# Fitting a nanobody to an HK97 gp10 family protein

The target, an HK97 gp10 family phage protein from Actinomycetota: MDARDDRLEMADALARQRQAESRAASALIQAFVSDAVAAGLAPETLTARTYDGRSRVRTSVTGWYLKRDRSVGVGTDGSFYVLSTPGGLRERLRGAHLSPADPPLELGRGARDGESLPLDEALRKRLAGGDSWG

The starting nanobody: QVKLQESGGGLVQPGESLTLSCAVSVRLSSILALGWYRQAPGKQREMVASISSNGYTKYLDSVKGRFTVSRDNTKNTVKLQMNSLKPEDTAIYYCNAIRNESGTLKDYWGQGTQVTVSS

Computed backbone of the complex, before any changes:
């Protein structure tokens, strides 16, 4: 078996691991949405930050922010969203359409804050915070 | 479309128990939250108990410890066990289901069942 075959096997294993992570995160989010609705936690229209950082624009997504900086959120449909958009004139006037992203098990991976925030902890805190969260 | 049908209401004496049941016309896996609301004459409808698909529950403070909500995914039913009933529990009790329909939360309601606790 040559080095090329080993590299392909490693790449396949990493892809399966990323897919398993995304499925696990999606299950946590779906559970959160059900719990939030049962708790009476009102969803809101989510906004996205423009890439230049100067403004936020409305989106078609109704749901909950998961971080206080409003960088990520979840929709009532159980999908995960990175709340960022290019911020062209059309988006500023008509709002942004966001596509769902694959959810991670840790939010803020690679940030300089000293540690990531586990998704399950973020969801738990969001539910416990109720309408006064933020 | 979700249809909800309540049963189990009636007239009871203080301290007695009733079990309300609600038949749901769709699989409960398609429902985000199930629950019970009540409305007494001249008052606003209030949430009594709710349950999520994962078993998370929330109760009105005045019924905690006396009422228990449960769901049976096999029978497509949600129940409200009401113990230690008091005259102030007298109301029409409504079954409620909340479903996501294309990104919008939609409430469905039953017709209601009367619970009367004599004074």
């Amino acid at each position: 078996m040559d080095a090329r075959d080993d590299r392909l096997e490693m790449a396949d294993a990493l892809a399966r691991q990323r897919q398993a992570e995304s499925r696990a995160a999606s299950a946590l989010i779906q559970a959160f949405v059900s719990d939030a609705v049962a708790a009476g936690l009102a969803p809101e229209t989510l906004t996205a930050r423009t890439y230049d950082g100067r403004s936020r624009v409305r989106t078609s997504v109704t749901g909950w922010y998961l971080k206080r900086d409003r960088s990520v959120g979840v929709g009532t449909d159980g999908s995960f969203y990175v709340l960022s958009t290019p911020g062209g004139l059309r988006e500023r006037l008509r709002g942004a359409h966001l596509s769902p992203a694959d959810p991670p098990l840790e939010l803020g991976r690679g940030a300089r804050d000293g540690e990531s925030l586990p998704l399950d902890e973020a969801l738990r805190k969001r539910l416990a915070g109720g309408d006064s969260w933020g | 479309q979700v249809k909800l049908q309540e049963s189990g209401g009636g007239l009871v004496q203080p301290g007695e128990s009733l079990t309300l049941s609600c038949a749901v016309s769709v699989r409960l896996s398609s429902i985000l939250a199930l629950g019970w609301y009540r409305q007494a004459p001249g008052k606003q409808r209030e949430m009594v108990a709710s349950i999520s698909s994962n078993g998370y529950t929330k109760y009105l403070d005045s019924v905690k410890g006396r009422f228990t909500v449960s769901r049976d995914n096999t029978k497509n039913t949600v129940k409200l066990q009401m113990n230690s009933l008091k005259p102030e529990d007298t109301a029409i009790y409504y079954c409620n289901a909340i479903r996501n329909e294309s990104g919008t939360l939609k409430d469905y309601w039953g017709q209601g069942t009367q619970v009367t606790v004599s004074s």

The site centres on a target helix, from A31 to A39, along with target loop residues P43, T62, T76 and D77. The nanobody's first two binding loops, CDR1 and CDR2, lie against the helix, while CDR3 reaches from the helix to the target's loops.

Every structure and outcome here comes from a computer model's view of the interface, not from measurement. Numbering is sequential along each chain and follows no antibody scheme. All swaps are in the nanobody, and each variant builds on the best design so far.

## 1. N54A + L105G

N54A + L105G yields a binder predicted to grip the target far less firmly than the starting design. In CDR2, N54 hydrogen-bonds to target A31 and D35, while L105 in CDR3 rests against target V37, P43 and T76. The swaps strip away both a polar amide and a hydrophobic side chain. The model finds no convincing placement for the variant, and either loss could be responsible.

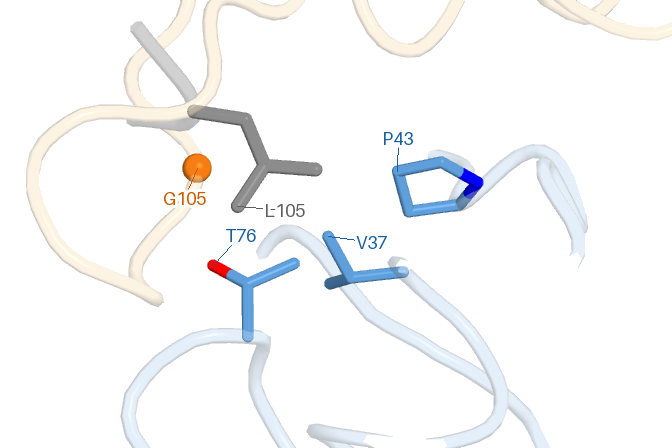
L105G beside target V37, P43 and T76, with the old side chain in gray, the new residue in orange and target residues in blue. Throughout, dashed lines are the polar contacts of just the one model drawn; the discussion ignores those that don't recur across predictions.

## 2. L32F + S52D

With L32F + S52D, predicted binding goes down sharply. L32 in CDR1 sits against target V33, S34 and V37, and S52 in CDR2 hydrogen-bonds to target D35. No reliable complex emerges. Aspartate would put one negative charge beside another, and phenylalanine may be too bulky for leucine's place.

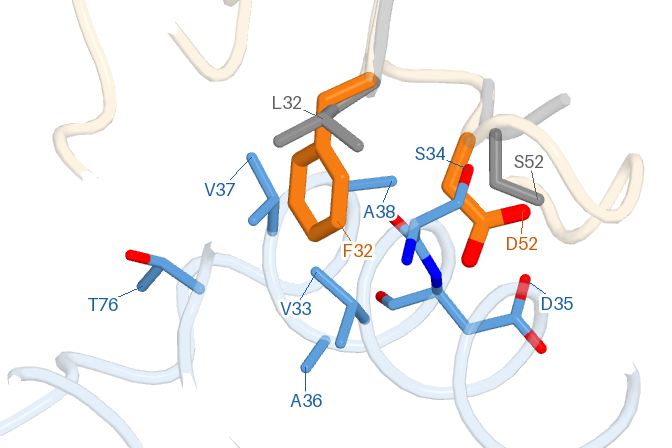
L32F + S52D overlaid on the earlier pose, near target V33, S34, D35 and V37.

## 3. N54Q + I98V

The model says N54Q + I98V strengthens the interface, and both swaps carry forward. The longer Q54 lies against target A31 and D35 without asparagine's hydrogen bonds. In CDR3, the smaller V98 keeps isoleucine's contact with target V37. These contacts do not explain the gain, and neither swap can be credited alone.

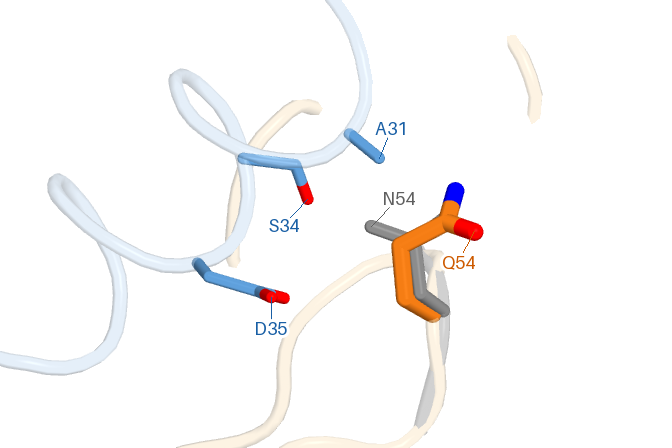
N54Q beside target A31, S34 and D35.

## 4. S52N + Y56F

Following S52N + Y56F, predicted affinity decreases steeply from the best design so far. Y56 in CDR2 covers target D35, A38, A39 and L127. Phenylalanine keeps its ring but drops the hydroxyl, while asparagine may crowd the spot where S52 bonds to target D35. With no trustworthy structure, both explanations remain guesses.

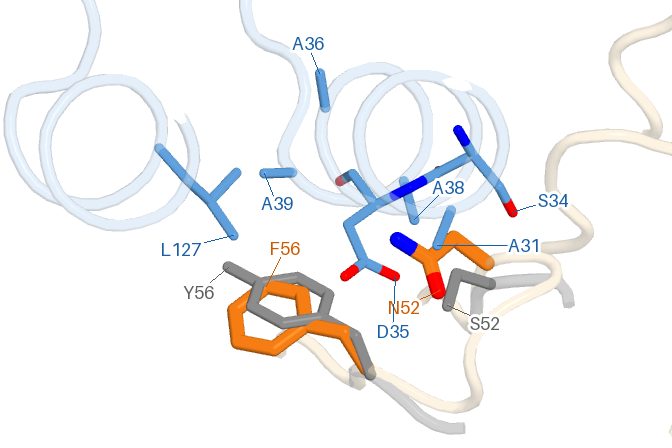
S52N + Y56F overlaid on the earlier pose, near target D35, A38, A39 and L127.

## 5. S53G + G103E

Upon S53G + G103E, the complex is predicted to form less readily. In CDR2, G53 keeps the backbone hydrogen bond to target S34 but loses the one from serine's hydroxyl. In CDR3, G103 makes a backbone hydrogen bond to target T76, which E103 only grazes. Either lost bond could account for the decline.

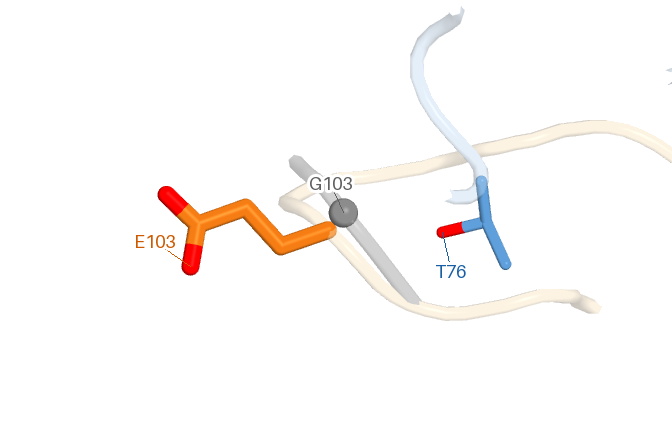
G103E beside target T76.

## 6. S52A + S53A

The S52A + S53A variant's computed affinity is far lower than that of the best design so far. The serines hydrogen-bond to target D35 and S34, whereas neither alanine keeps a consistent contact. Binder L32 also slips off target S34, and binder N100 off target D77. Alanine adds no bulk, so the likely cause is the loss of one or both hydroxyls.

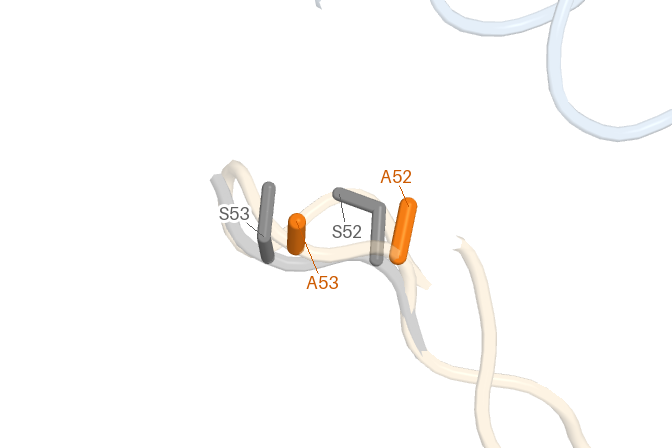
S52A + S53A with the old binder overlaid on the new pose, and no target residue close enough to draw.

## 7. S50N + S52P

S50N + S52P gives a nanobody expected to hold the target much less firmly. S50 in CDR2 hydrogen-bonds to the backbone of target A38, a short reach that may not suit asparagine. Proline removes the hydroxyl facing target D35 and could distort the loop. The model cannot place this variant with confidence.

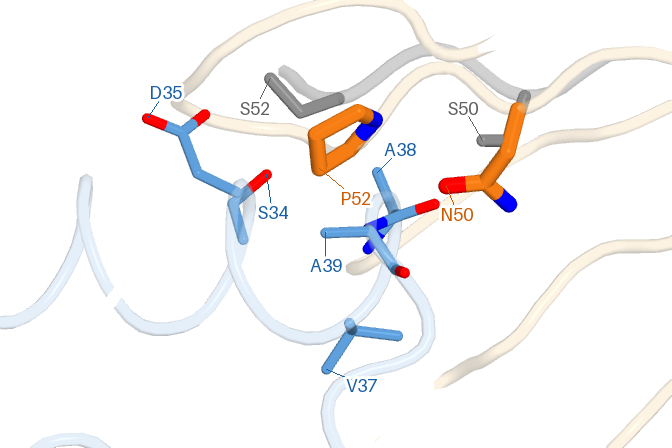
S50N + S52P overlaid on the earlier pose, near target S34, D35 and A38.

## 8. S52D + N100D

For S52D + N100D, modelled binding goes far down. S52 faces target D35, and N100 in CDR3 touches target D77, so each swap sets an acid beside an acid. Charge repulsion is a reasonable inference, though there is no dependable structure to confirm it.

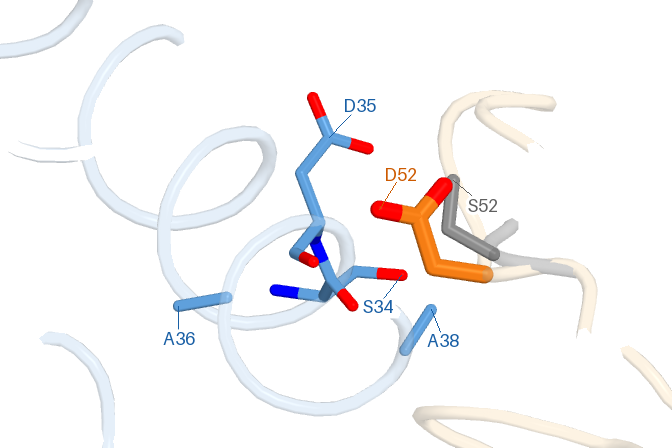
S52D overlaid on the earlier pose, near target S34, D35 and A38.

## 9. N100S + T104L

According to the model, N100S + T104L strengthens the interface, and both CDR3 swaps join N54Q + I98V. Where N100 simply leans on target D77, S100 hydrogen-bonds to the backbone of target T76 and D77 and to the T76 side chain. T104 only brushes target T76, while L104 settles against target T62.

Serine's short reach appears to suit this target loop, and leucine offers more nonpolar surface. Their separate contributions are unknown.

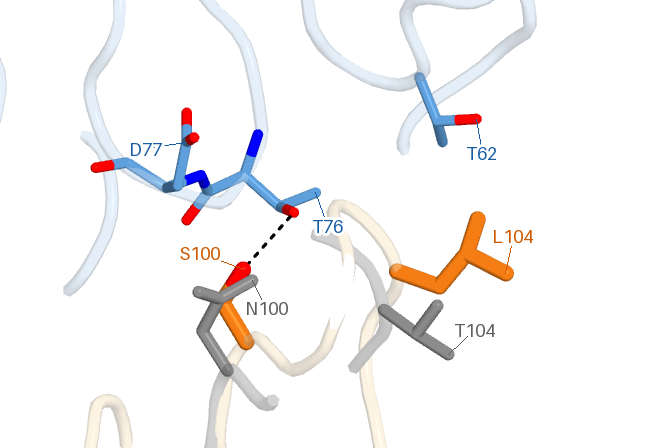
N100S + T104L beside target T62, T76 and D77.

## 10. Y56S + L104P

Predicted affinity after Y56S + L104P decreases relative to the new best design so far. Y56 spans target D35, A38 and A39, but S56 hardly reaches D35. P104 trades leucine's packing on target T62 for glancing contact with T62 and T76. Binder L32 also loses its packing on target S34, and binder S100 its bonds to the target backbone, suggesting a wider loosening.

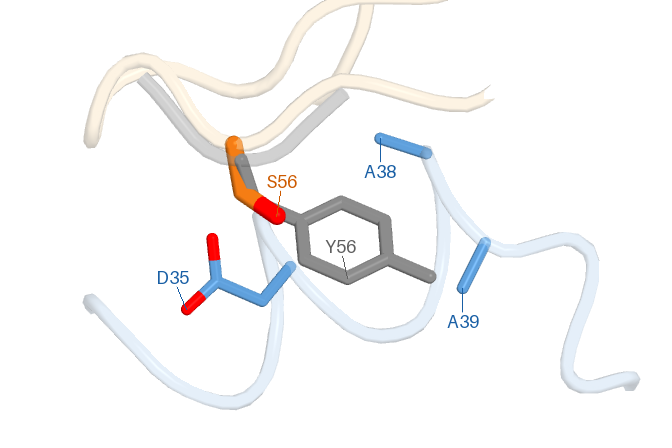
Y56S beside target D35, A38 and A39.

## 11. S52Y + S100R

With S52Y + S100R, the modelled complex forms far less readily. Both serines make close hydrogen bonds, S52 to target D35 and S100 to target T76 and D77. Tyrosine and arginine are much longer and probably cannot reproduce that geometry. No clear binding arrangement emerges.

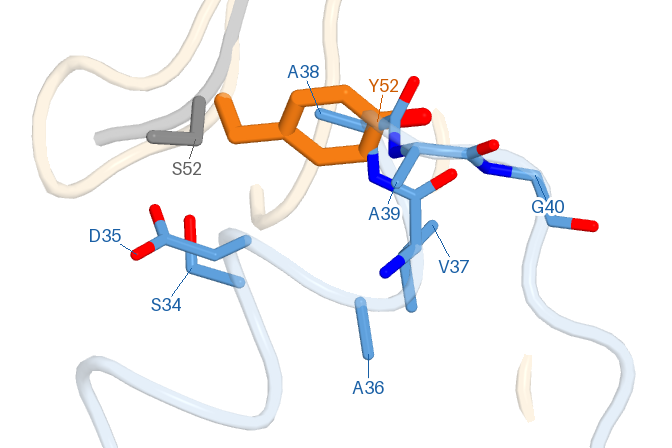
S52Y overlaid on the earlier pose, along target S34 to G40.

## 12. L32Y + Y56V

The L32Y + Y56V variant's predicted affinity is much lower, and its position on the target is uncertain. Tyrosine brings a large ring with a polar tip to where L32 meets target V33 and V37. Valine, meanwhile, is probably too short to cover target D35, A38 and A39 as Y56 does.

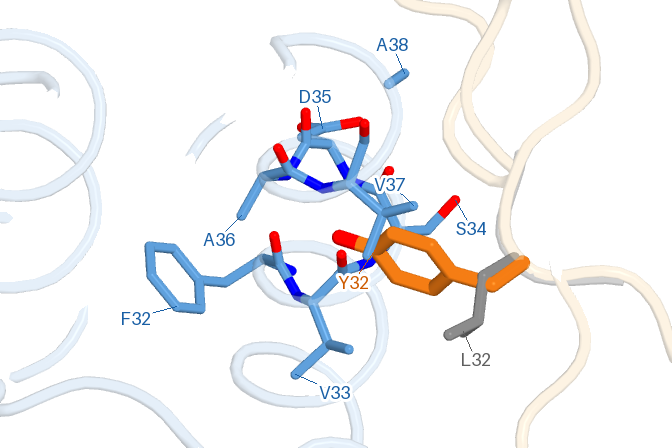
L32Y overlaid on the earlier pose, near target V33, S34 and V37.

## 13. A33K + S100N

A33K + S100N yields a binder predicted to grip far less firmly, with no credible docked structure. A33 in CDR1 nestles against target V37 and A38, an unlikely home for a long, charged lysine. S100N removes the hydroxyl that bonds to target T76 and D77. Earlier designs dock with N100, so lysine is the likelier problem, though it is not tested alone.

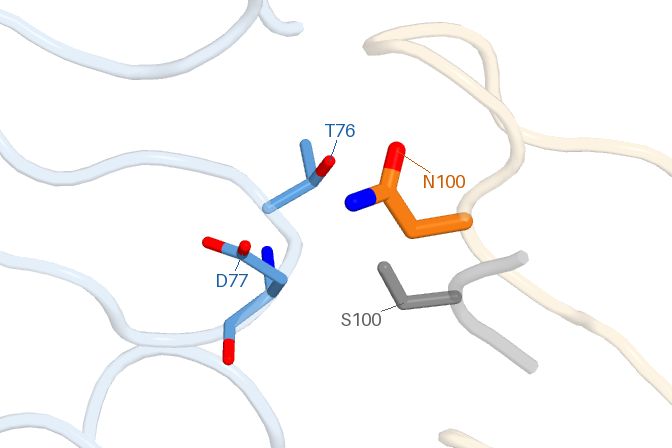
S100N beside target T76 and D77.

## 14. L32F + I51F

With L32F + I51F, computed binding drops a long way, and the model settles on no firm placement. A rigid ring may fit poorly where L32 meets target V33, S34 and V37. I51 in CDR2 only skims target A38, so any harm from enlarging it may come through the nanobody's own packing.

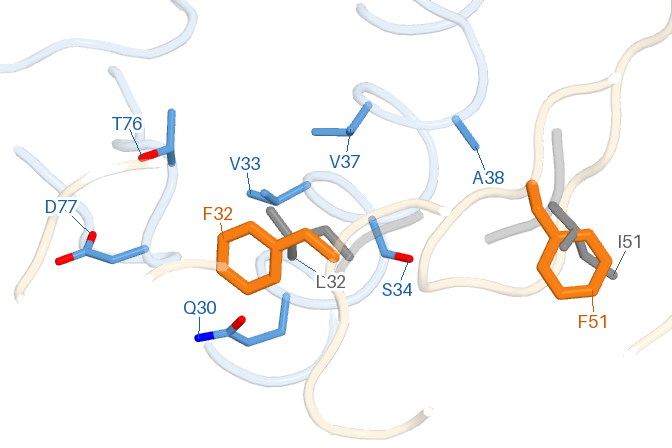
L32F + I51F overlaid on the earlier pose, near target V33, S34, V37 and A38.

## 15. S100G + L105I

The model says S100G + L105I greatly weakens the interface. Glycine has no side chain to continue S100's bonds with target T76 and D77. Isoleucine branches closer to the backbone than L105 and may sit badly against target V37, P43 and T76. The variant's structure is too uncertain to separate these effects.

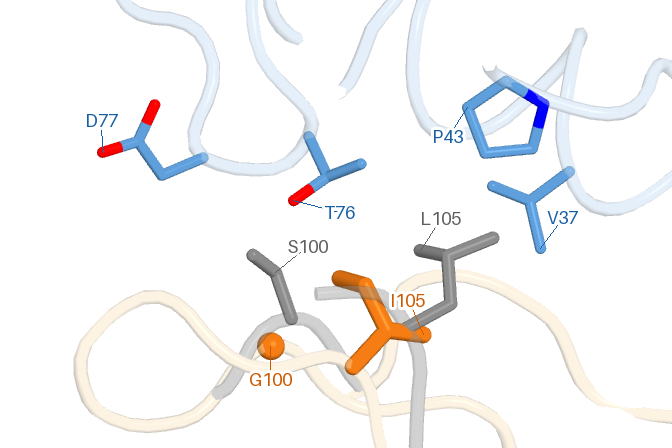
S100G + L105I overlaid on the earlier pose, near target V37, P43, T76 and D77.

## 16. L32M + A33S

Following L32M + A33S, expected affinity decreases sharply, and no reliable pose remains. L32 and A33 both press on target V37. Methionine is longer and more flexible than leucine, and serine adds a hydroxyl to a nonpolar contact. These are modest changes, which suggests that CDR1 needs a close fit.

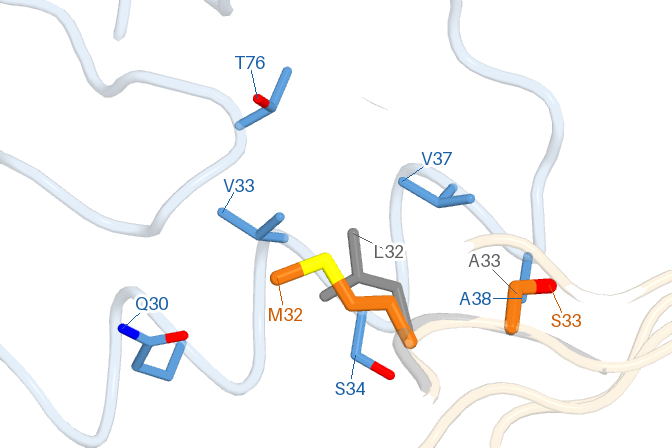
L32M + A33S overlaid on the earlier pose, near target V33, S34, V37 and A38.

## 17. S50Y + S100Q

Upon S50Y + S100Q, the complex is predicted to form much less readily. S50 bonds to the target backbone at A38, and S100 does so at T76 and D77. Larger side chains could hold the two proteins apart, though the model offers no convincing complex to check.

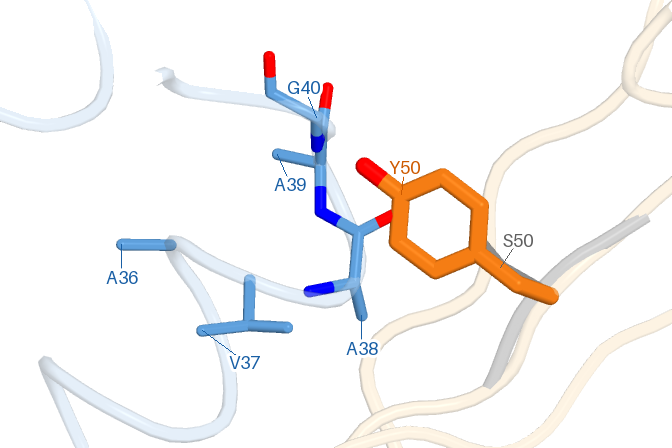
S50Y overlaid on the earlier pose, along target A36 to G40.

## What this target wants

The best design overall is variant 9, carrying N54Q + I98V + N100S + T104L. It is predicted to bind far better than the start, with a confidently modelled interface.

Final sequence: QVKLQESGGGLVQPGESLTLSCAVSVRLSSILALGWYRQAPGKQREMVASISSQGYTKYLDSVKGRFTVSRDNTKNTVKLQMNSLKPEDTAIYYCNAVRSESGLLKDYWGQGTQVTVSS

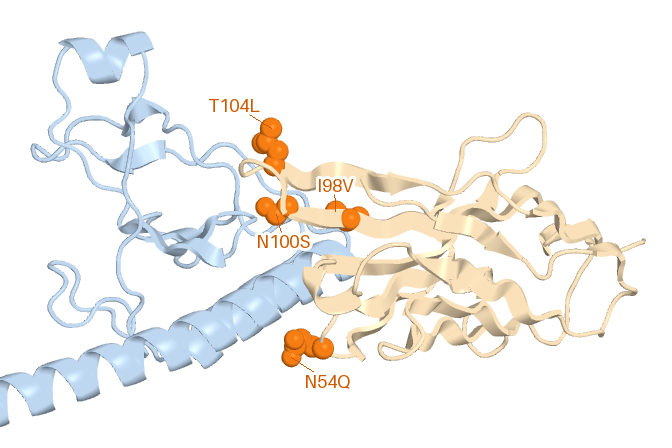
The whole final complex, with the target in pale blue, the binder in pale orange and side chains that differ from the start as orange spheres.

The predictions favor compact hydrophobic side chains around target V37, supplied by binder L32, A33, V98 and L105. Along the helix, they favor small hydroxyls, with binder S50, S52 and S53 bonding to target A38, D35 and S34 respectively. Binder Q54 and the ring of Y56 add packing, and binder K58, never varied, bonds to the backbone of target A39. At the target's loops, the favored design has serine at 100 and glycine at 103 for hydrogen bonds, and leucine at 104 against target T62.

Because the swaps come in pairs, advice on any single position is an inference. Still, the predictions favor keeping S52, since every variant that replaces it fares far worse. They also favor avoiding acids opposite target D35 and D77, bulky side chains at binder positions 50 and 100, aromatic rings at 32, polar or charged residues at 33, and short side chains at 56.